Mutating a minibinder against a peptidylprolyl isomerase

The binder covers a surface of its target, a peptidylprolyl isomerase, that consists of an aromatic pocket and the loops around it. Those loops offer exposed backbone groups, small hydrophobic patches and positively charged arginines.

The target sequence is: MKILAPLLAAAVSFSHLASATGLEIDYLTPAIECSRKTKKGDNIEVHYRGTLQETGKEFDSSYSRGNPLPFQLGAGRVIKGWDEGLVDMCIGEKRRLTIPPDMGYGERAVGPIPGNSVLVFETELMGIKGVKKDEL

The starting binder, a helical protein of 72 residues, is: HIEFYNLLRKMQLLVRRFLIKGEDAEETLRKLRRIKEELERMIVEEGMDSEYYRWAEEEYRDLVRIVRENAQ

Modelled complex:
């Protein structure tokens, strides 16, 4: 009789065999306890890297420019997938957003981004205006 | 440059709204020009590569052509 010890389940991904029709969020950092999480209306700063899901090709990165992107969350300054996917986020938290075209750039190409692209963004919350990191 | 790409998309949505809802062609063209000018300012301020000028110009010309071809 053999009894297998439970292993560290390092990556139990939820399989989605059906077509993705909505925003998918993967939490890349361990749970972070924080007293202040992002909400719509906040002015936040985010580092990101964006890739096309189909090809894996990077089309944009704030890291290559050296500064996080400042913007008001929920104000339509960025794509819908960002405005919805970056709420309730702690400073220092990382998320991967897999964004369908209707929450991204839609069916028509924009610049280097083909029409009907599923976008993969790795995001990192660097700050919320008026919130000090050292108070966490 | 996610804001740049979002502005390109906003130009597309303006034209889609014109085509579907029959909005005024000259007002649509004015809004497209205003976004085009914002794109150009962004390229200068952020020191973007020349391909960003090409993308903005090509998108603007395409969308203006569509509005003019469909003006009643």
């Amino acid at each position: 009789m053999k009894i297998l010890a439970p292993l560290l389940a390092a990556a139990v991904s939820f399989s989605h065999l059906a077509s993705a029709t909505g925003l998918e969020i993967d939490y890349l950092t361990p749970a972070i306890e924080c007293s202040r999480k992002t909400k719509k209306g906040d002015n936040i700063e985010v580092h990101y890297r964006g890739t096309l899901q189909e090809t894996g090709k990077e089309f944009d990165s704030s890291y290559s420019r050296g500064n996080p992107l400042p913007f008001q969350l929920g104000a339509g300054r960025v794509i819908k997938g960002w405005d919805e996917g970056l709420v309730d986020m702690c400073i220092g938290e990382k998320r991967r957003l897999t964004i369908p075209p209707d929450m991204g750039y839609g069916e028509r190409a924009v610049g280097p981004i083909p029409g009907n692209s599923v976008l993969v963004f790795e995001t990192e919350l660097m700050g919320i205006k008026g919130v000090k990191k050292d108070e966490l | 440059h996610i804001e740049f790409y979002n502005l390109l998309r906003k130009m597309q949505l303006l034209v889609r709204r014109f085509l579907i809802k029959g909005e005024d062609a000259e007002e649509t063209l004015r809004k497209l020009r205003r976004i085009k000018e914002e794109l150009e300012r962004m390229i200068v301020e952020e020191g973007m590569d020349s391909e960003y000028y090409r993308w903005a110009e090509e998108e603007y010309r395409d969308l203006v052509r569509i509005v003019r071809e469909n003006a009643q």

Each round mutates the parent sequence, meaning the best design up to that point, and all mutations are in the binder. The structures are computed, and every effect on binding is an estimate that no experiment has checked.

1. Would the I2Y variant be predicted to bind less well than the parent sequence? Yes, far less well. Binder I2, at the start of helix 1, nestles among target Y48, L69, W82 and F121, and its backbone hydrogen-bonds to Y48 and D60. Tyrosine reaches target V78 and bonds to the backbone of I79, but gives up the F121 contact and the bond to Y48. Binder Y5 also stops resting against target F59. The larger ring probably changes how the helix tip sits in the pocket.

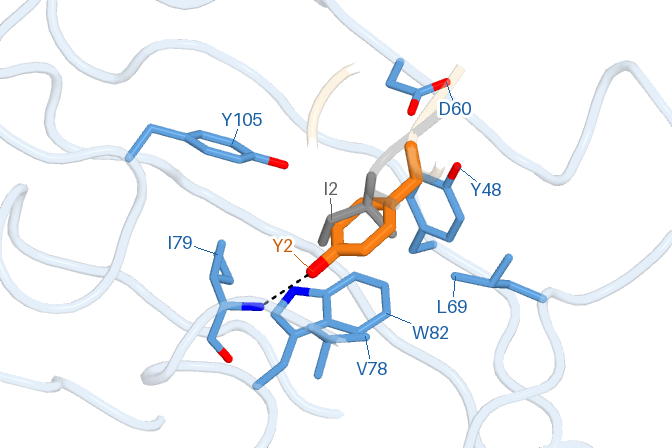
I2Y, with the old side chain in gray, the new one in orange, and target residues including Y48, I79 and W82 in blue. Only one of the repeated predictions is pictured each time, with dashes for its possible hydrogen bonds; the text counts only contacts that most of the models share.

2. Is R9E expected to be a gain-of-affinity mutation? No, it reduces predicted affinity. Binder R9, in helix 1, lies against target Y105 and hydrogen-bonds to the backbones of G104 and Y105. Glutamate still touches Y105 but loses those bonds, plausibly because it is shorter and cannot donate to a carbonyl. The salt bridge from binder D62 to target R108 also disappears.

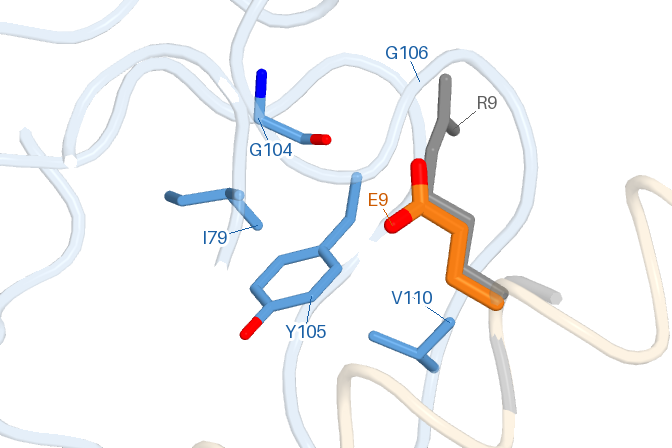
R9E beside target G104, Y105 and G106.

3. In the computational model, does I2S tighten or loosen the complex? It loosens it greatly. The variant cannot be placed reliably on the target, so there are no new contacts to inspect. A small polar serine is presumably a poor substitute for isoleucine among the rings of target Y48, W82 and F121.

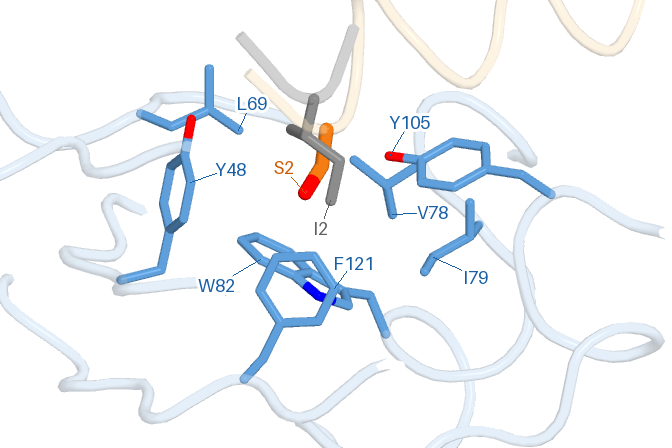
I2S with target Y48, L69, W82 and F121.

4. If you tried W55I, what outcome for binding would you anticipate? The prediction is a decline. Binder W55, in helix 3, lies over target G111 and P112, whereas isoleucine only grazes G111. Binder I2 also loses its bond to target Y48, and binder Y5 its contacts with target F59. Glycine and proline make a good resting surface for a broad, flat ring, which a branched side chain probably cannot imitate.

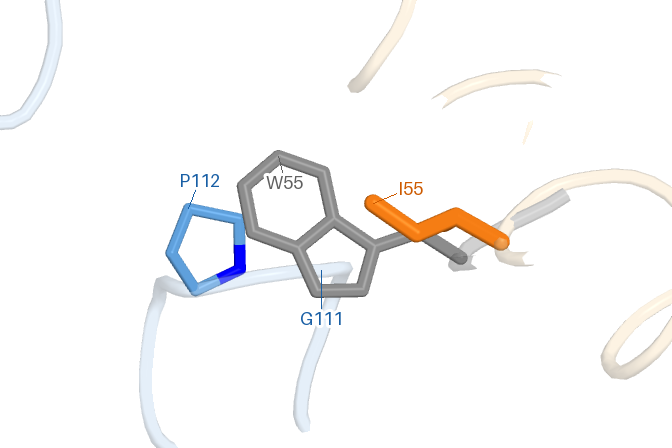
W55I next to target G111 and P112.

5. What is Q12K likely to do to binding? It is predicted to diminish it sharply. Binder Q12, in helix 1, leans on target R108 and hydrogen-bonds to the backbone of A109. With lysine, no dependable arrangement of the complex emerges. Removing the amide and putting a positive charge beside R108 could both contribute.

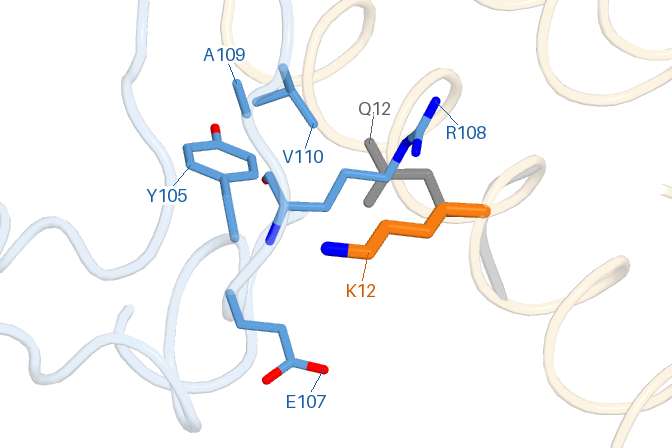
Q12K laid onto the earlier design's pose, near target R108, A109 and V110.

6. Would the L63F variant be expected to bind less well than the parent sequence? Yes, less well. Binder L63, in helix 3, only brushes target R108, and phenylalanine makes fuller contact with it. Elsewhere, however, the hydrogen bonds from binder I2 to target Y48 and from binder Y5 to the backbone of target F59 disappear. The added bulk may shift the binder on its site.

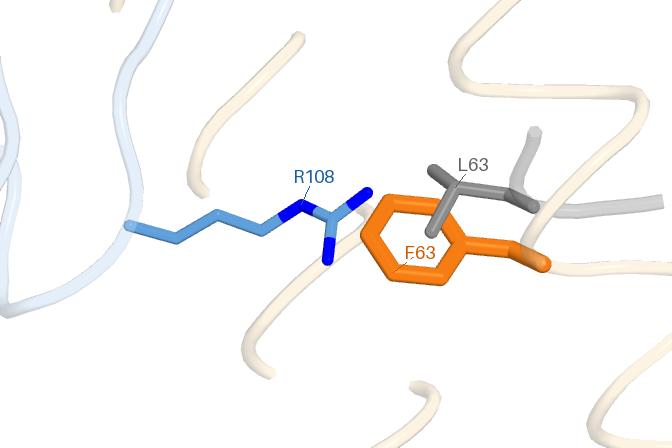
L63F beside target R108.

7. Is L63Y a gain-of-affinity mutation? No, it greatly reduces predicted affinity. Unlike leucine, tyrosine both rests on target R108 and hydrogen-bonds to it, and binder R9 gains contact with target G104. Yet the same bonds are lost as with phenylalanine, and binder Y5 also parts from target D60. Both rings seem to gain local contact at the expense of the fit of helix 1.

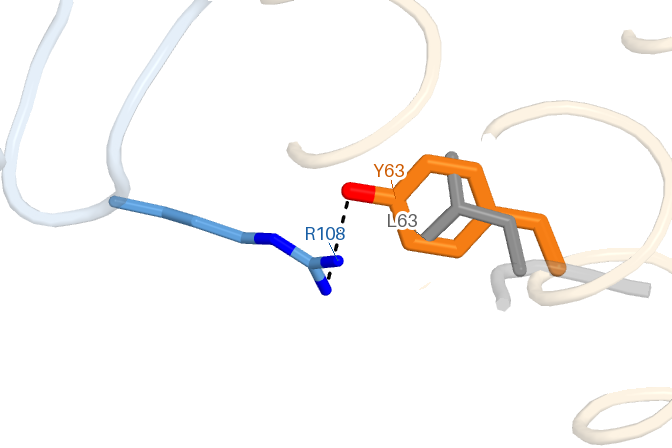
L63Y beside target R108.

8. Does Q12E tighten or loosen the modelled complex? It loosens it. Glutamate stays against target R108 but forms no salt bridge, and the bond to the A109 backbone is gone. Binder N6 gains a bond to the backbone of target V78, while binder I2 loses its bond to target Y48 and binder Y5 its contacts with target F59. Since either charge fares worse, position 12 appears to suit a neutral amide that can donate a hydrogen bond.

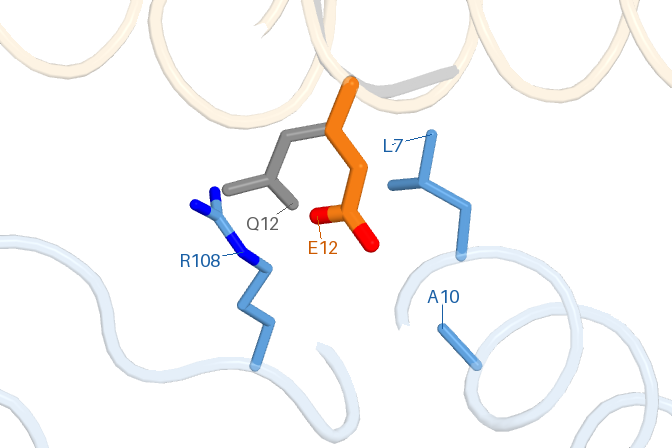
Q12E with the old binder laid onto the new pose, showing target L7, A10 and R108.

9. What would you anticipate for binding if you tried M48L? The prediction is an improvement. Binder position 48 lies in a loop, where neither methionine nor leucine keeps a lasting contact with the target. Binder Y5 even loses its bond to target F59 and its contact with D60, so the contacts do not explain the gain. M48L is carried into the parent sequence.

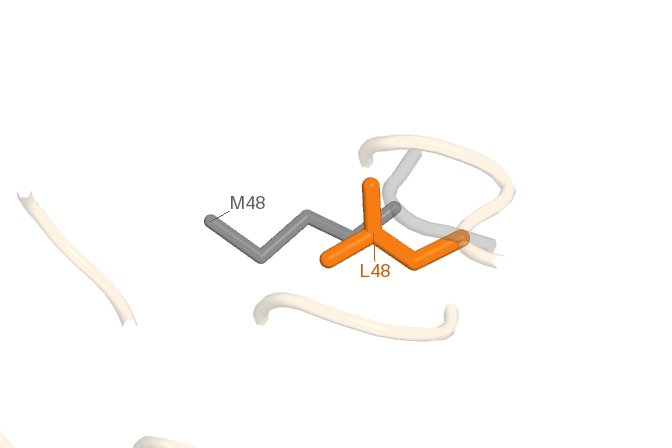
M48L, with no target residue close enough to be drawn.

10. What is I2A likely to do to binding? It is predicted to diminish it greatly. In the M48L parent sequence, I2 touches target Y48, W82 and F121 and bonds through its backbone to D60. The alanine variant has no reliable placement, which suggests that this parent depends on the hydrophobic bulk of isoleucine to settle into the pocket.

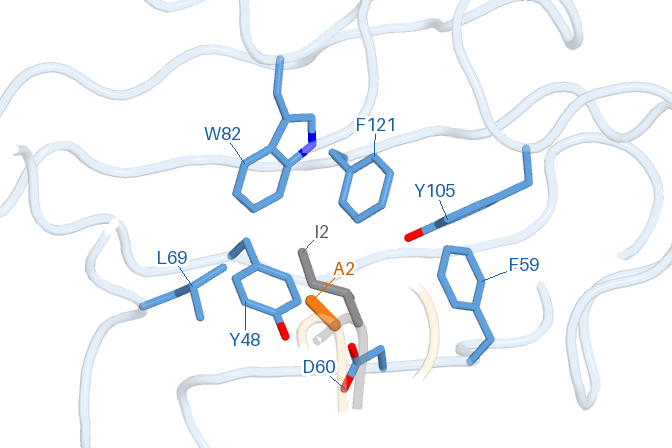
I2A among target Y48, D60, W82 and F121.

11. Would the W55Y variant be predicted to bind less well than the parent sequence? Yes, far less well. Tyrosine keeps tryptophan's contacts with target G111 and P112, and binder N6 gains a bond to the backbone of target R77. These contacts do not account for the drop. Perhaps the smaller, more polar ring covers the patch less effectively.

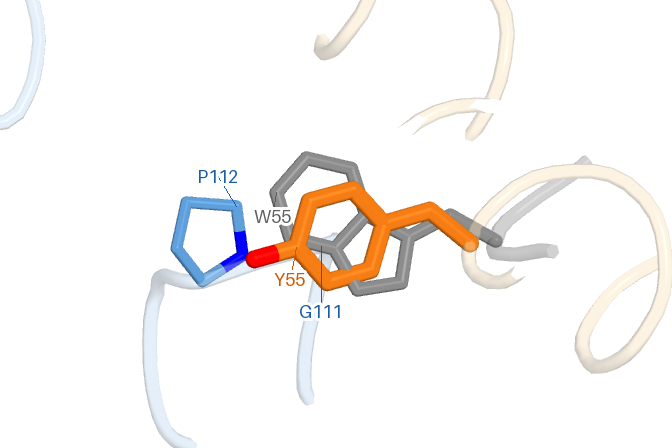
W55Y next to target G111 and P112.

12. Is W55V a gain-of-affinity mutation? No, computed affinity falls steeply. The model finds no trustworthy way to seat this variant. Valine is smaller still than isoleucine and probably leaves target G111 and P112 uncovered.

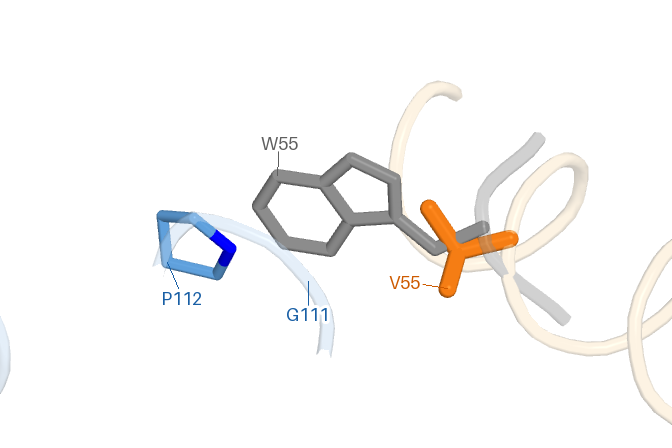
W55V next to target G111 and P112.

13. In the model, does I2S tighten or loosen the complex now that M48L is present? It loosens it greatly. Isoleucine contacts target Y48, W82 and F121, while the serine variant's position is as uncertain as in round 3. The loop mutation apparently does nothing to make a small polar residue acceptable here.

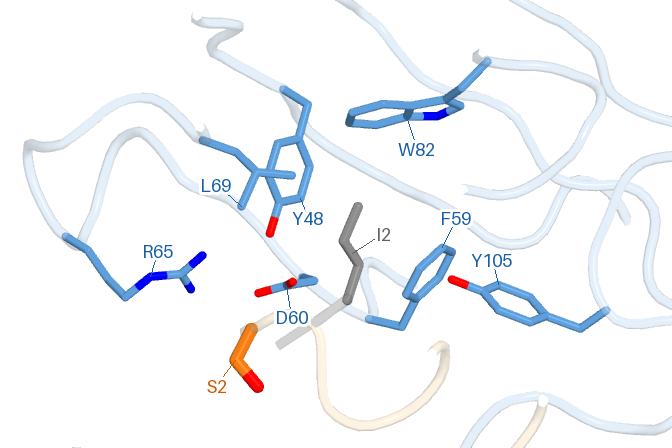
I2S laid onto the earlier design's pose, with target Y48, D60 and W82.

14. If you tried W55T, what outcome would you anticipate? A large decline in predicted binding. With threonine in place of the ring that covers target G111 and P112, the bound structure cannot be predicted with confidence. All the replacements tried at position 55 are consistent with a need for tryptophan's broad surface.

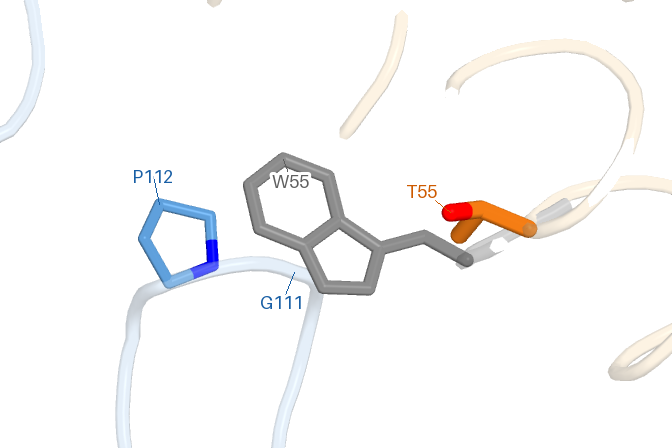
W55T next to target G111 and P112.

15. What is E3L likely to do to binding? It is predicted to enhance it. Binder E3, in helix 1, forms a salt bridge with target R77 in the starting design, but in the present parent it touches only L69. Leucine lies against both L69 and R77, probably suiting the nonpolar stretch of the arginine side chain. Binder N6 trades a hydrogen bond to target Y105 for bonds to the backbones of G76 and R77, and binder Y5 trades contact with target F59 for D60. E3L joins M48L in the parent sequence.

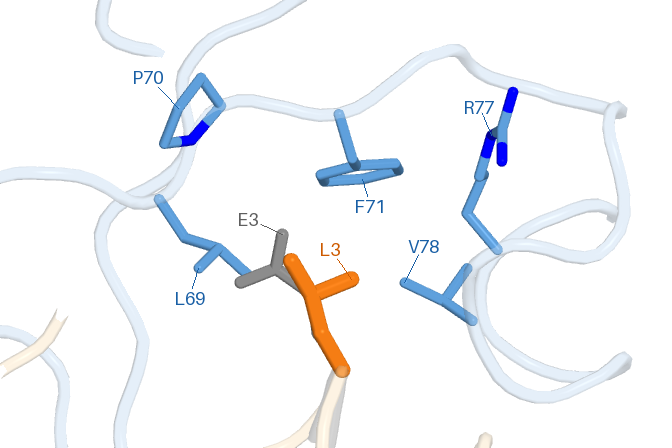
E3L with the old binder laid onto the new pose, near target L69, F71 and R77.

16. Would the R16E variant be expected to bind less well than the parent sequence? No, about as well. Neither arginine nor glutamate at this helix 1 position stays in contact with the target, which is probably why reversing the charge matters so little. The parent keeps R16.

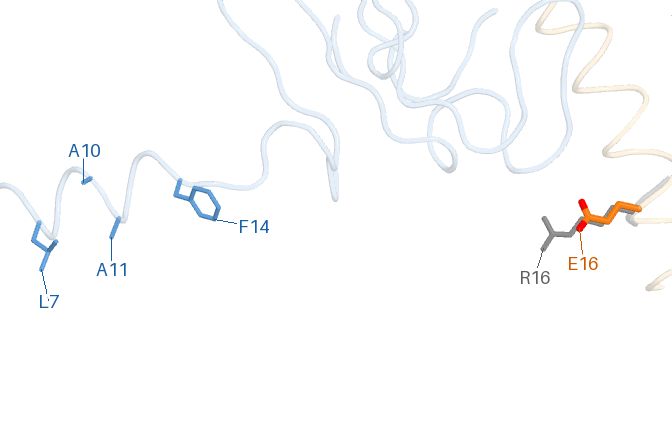
R16E with target L7, A10, A11 and F14.

17. Is N70F a gain-of-affinity mutation? No, predicted affinity is essentially unchanged. Binder position 70, near the end of helix 3, makes no persistent target contact with either side chain. The salt bridge from binder D62 to target R108 is lost at no evident cost, hinting that its loss in round 2 is secondary to that of the R9 bonds. The parent keeps N70.

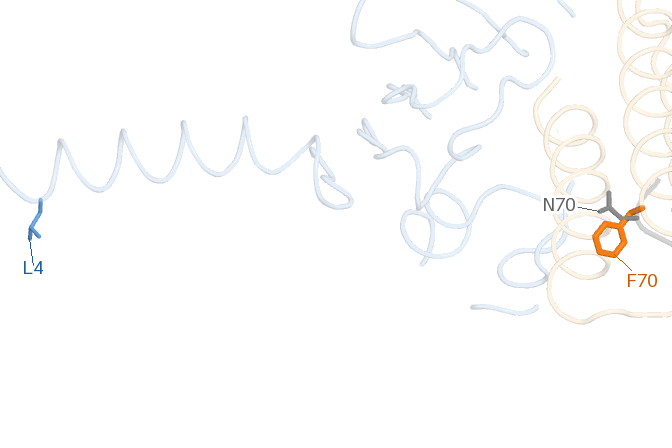
N70F with target L4.

18. Does I2A tighten or loosen the modelled complex when the parent sequence carries E3L+M48L? It tightens it. Alanine gives up isoleucine's nonpolar contacts with target Y48 and F121, but still touches W82 and keeps the backbone hydrogen bonds to Y48 and D60. The same mutation fares far worse in round 10, and the two parents differ only by E3L. The neighboring leucine may hold the helix tip in place and make a large residue at position 2 unnecessary, though the contacts do not show why alanine comes out ahead. I2A is carried forward.

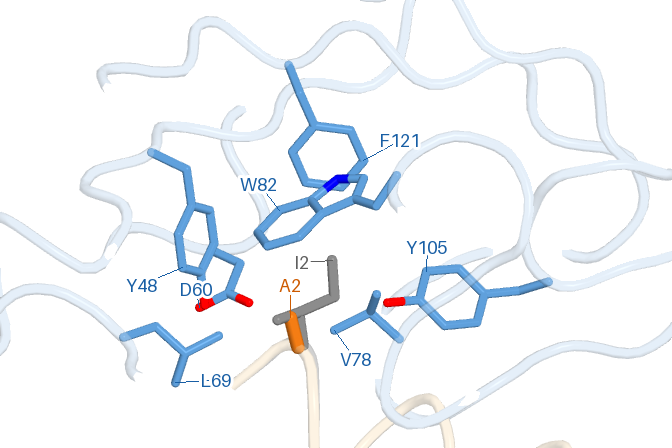
I2A with target Y48, D60, L69, W82 and F121.

19. What would you anticipate for binding if you tried E59L? The prediction is a large decline. Binder E59, in helix 3, forms a salt bridge with target R108, which leucine scarcely reaches. Binder H1 also loses contact with target L69, and binder A2 with target W82. The charge pair probably helps to orient the whole binder, and the parent keeps E59.

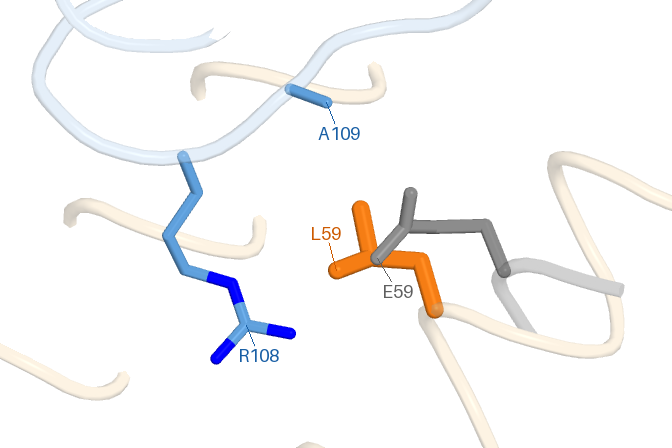
E59L beside target R108 and A109.

The best design overall is I2A+E3L+M48L, from round 18. It is predicted to bind far better than the starting design, and its interface is modelled with confidence.

Its sequence is: HALFYNLLRKMQLLVRRFLIKGEDAEETLRKLRRIKEELERMIVEEGLDSEYYRWAEEEYRDLVRIVRENAQ

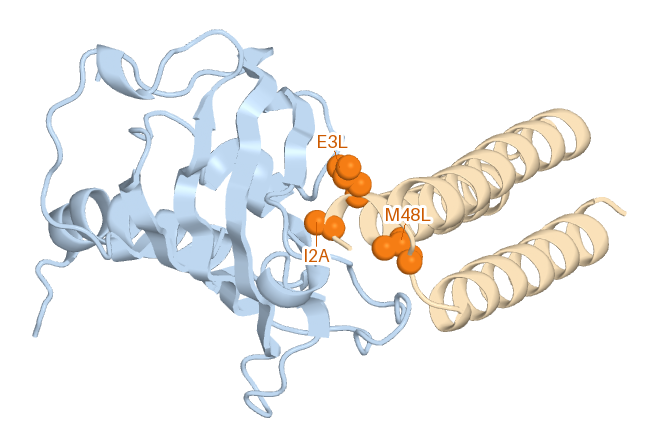
The whole final complex, with the target in pale blue, the binder in pale orange and the side chains of I2A+E3L+M48L as orange spheres.

Against this target, the predictions favor a binder that sets the tip of helix 1 in the aromatic pocket, with the backbone of position 2 bonded to target Y48 and D60. The side chain there should be nonpolar, with alanine favored over isoleucine only once binder L3 lies against target L69 and R77. Further along, binder N6, R9 and Q12 offer hydrogen bonds to the target's loop backbones, and the rounds support arginine at 9 and a neutral amide at 12. Binder Y5 and L8 add contact around target V110, although they, like N6, are never mutated. On helix 3, the predictions favor tryptophan at 55 over target G111 and P112, and an acidic residue at 59 facing target R108. Leucine is preferred at binder position 48, for reasons the interface does not reveal.

The predictions weigh against serine or tyrosine at binder position 2, glutamate at 9, either charge at 12, smaller side chains at 55, loss of the acid at 59 and aromatic rings at 63. They also suggest choosing positions 2 and 3 together, since the residue that suits the pocket depends on its neighbor.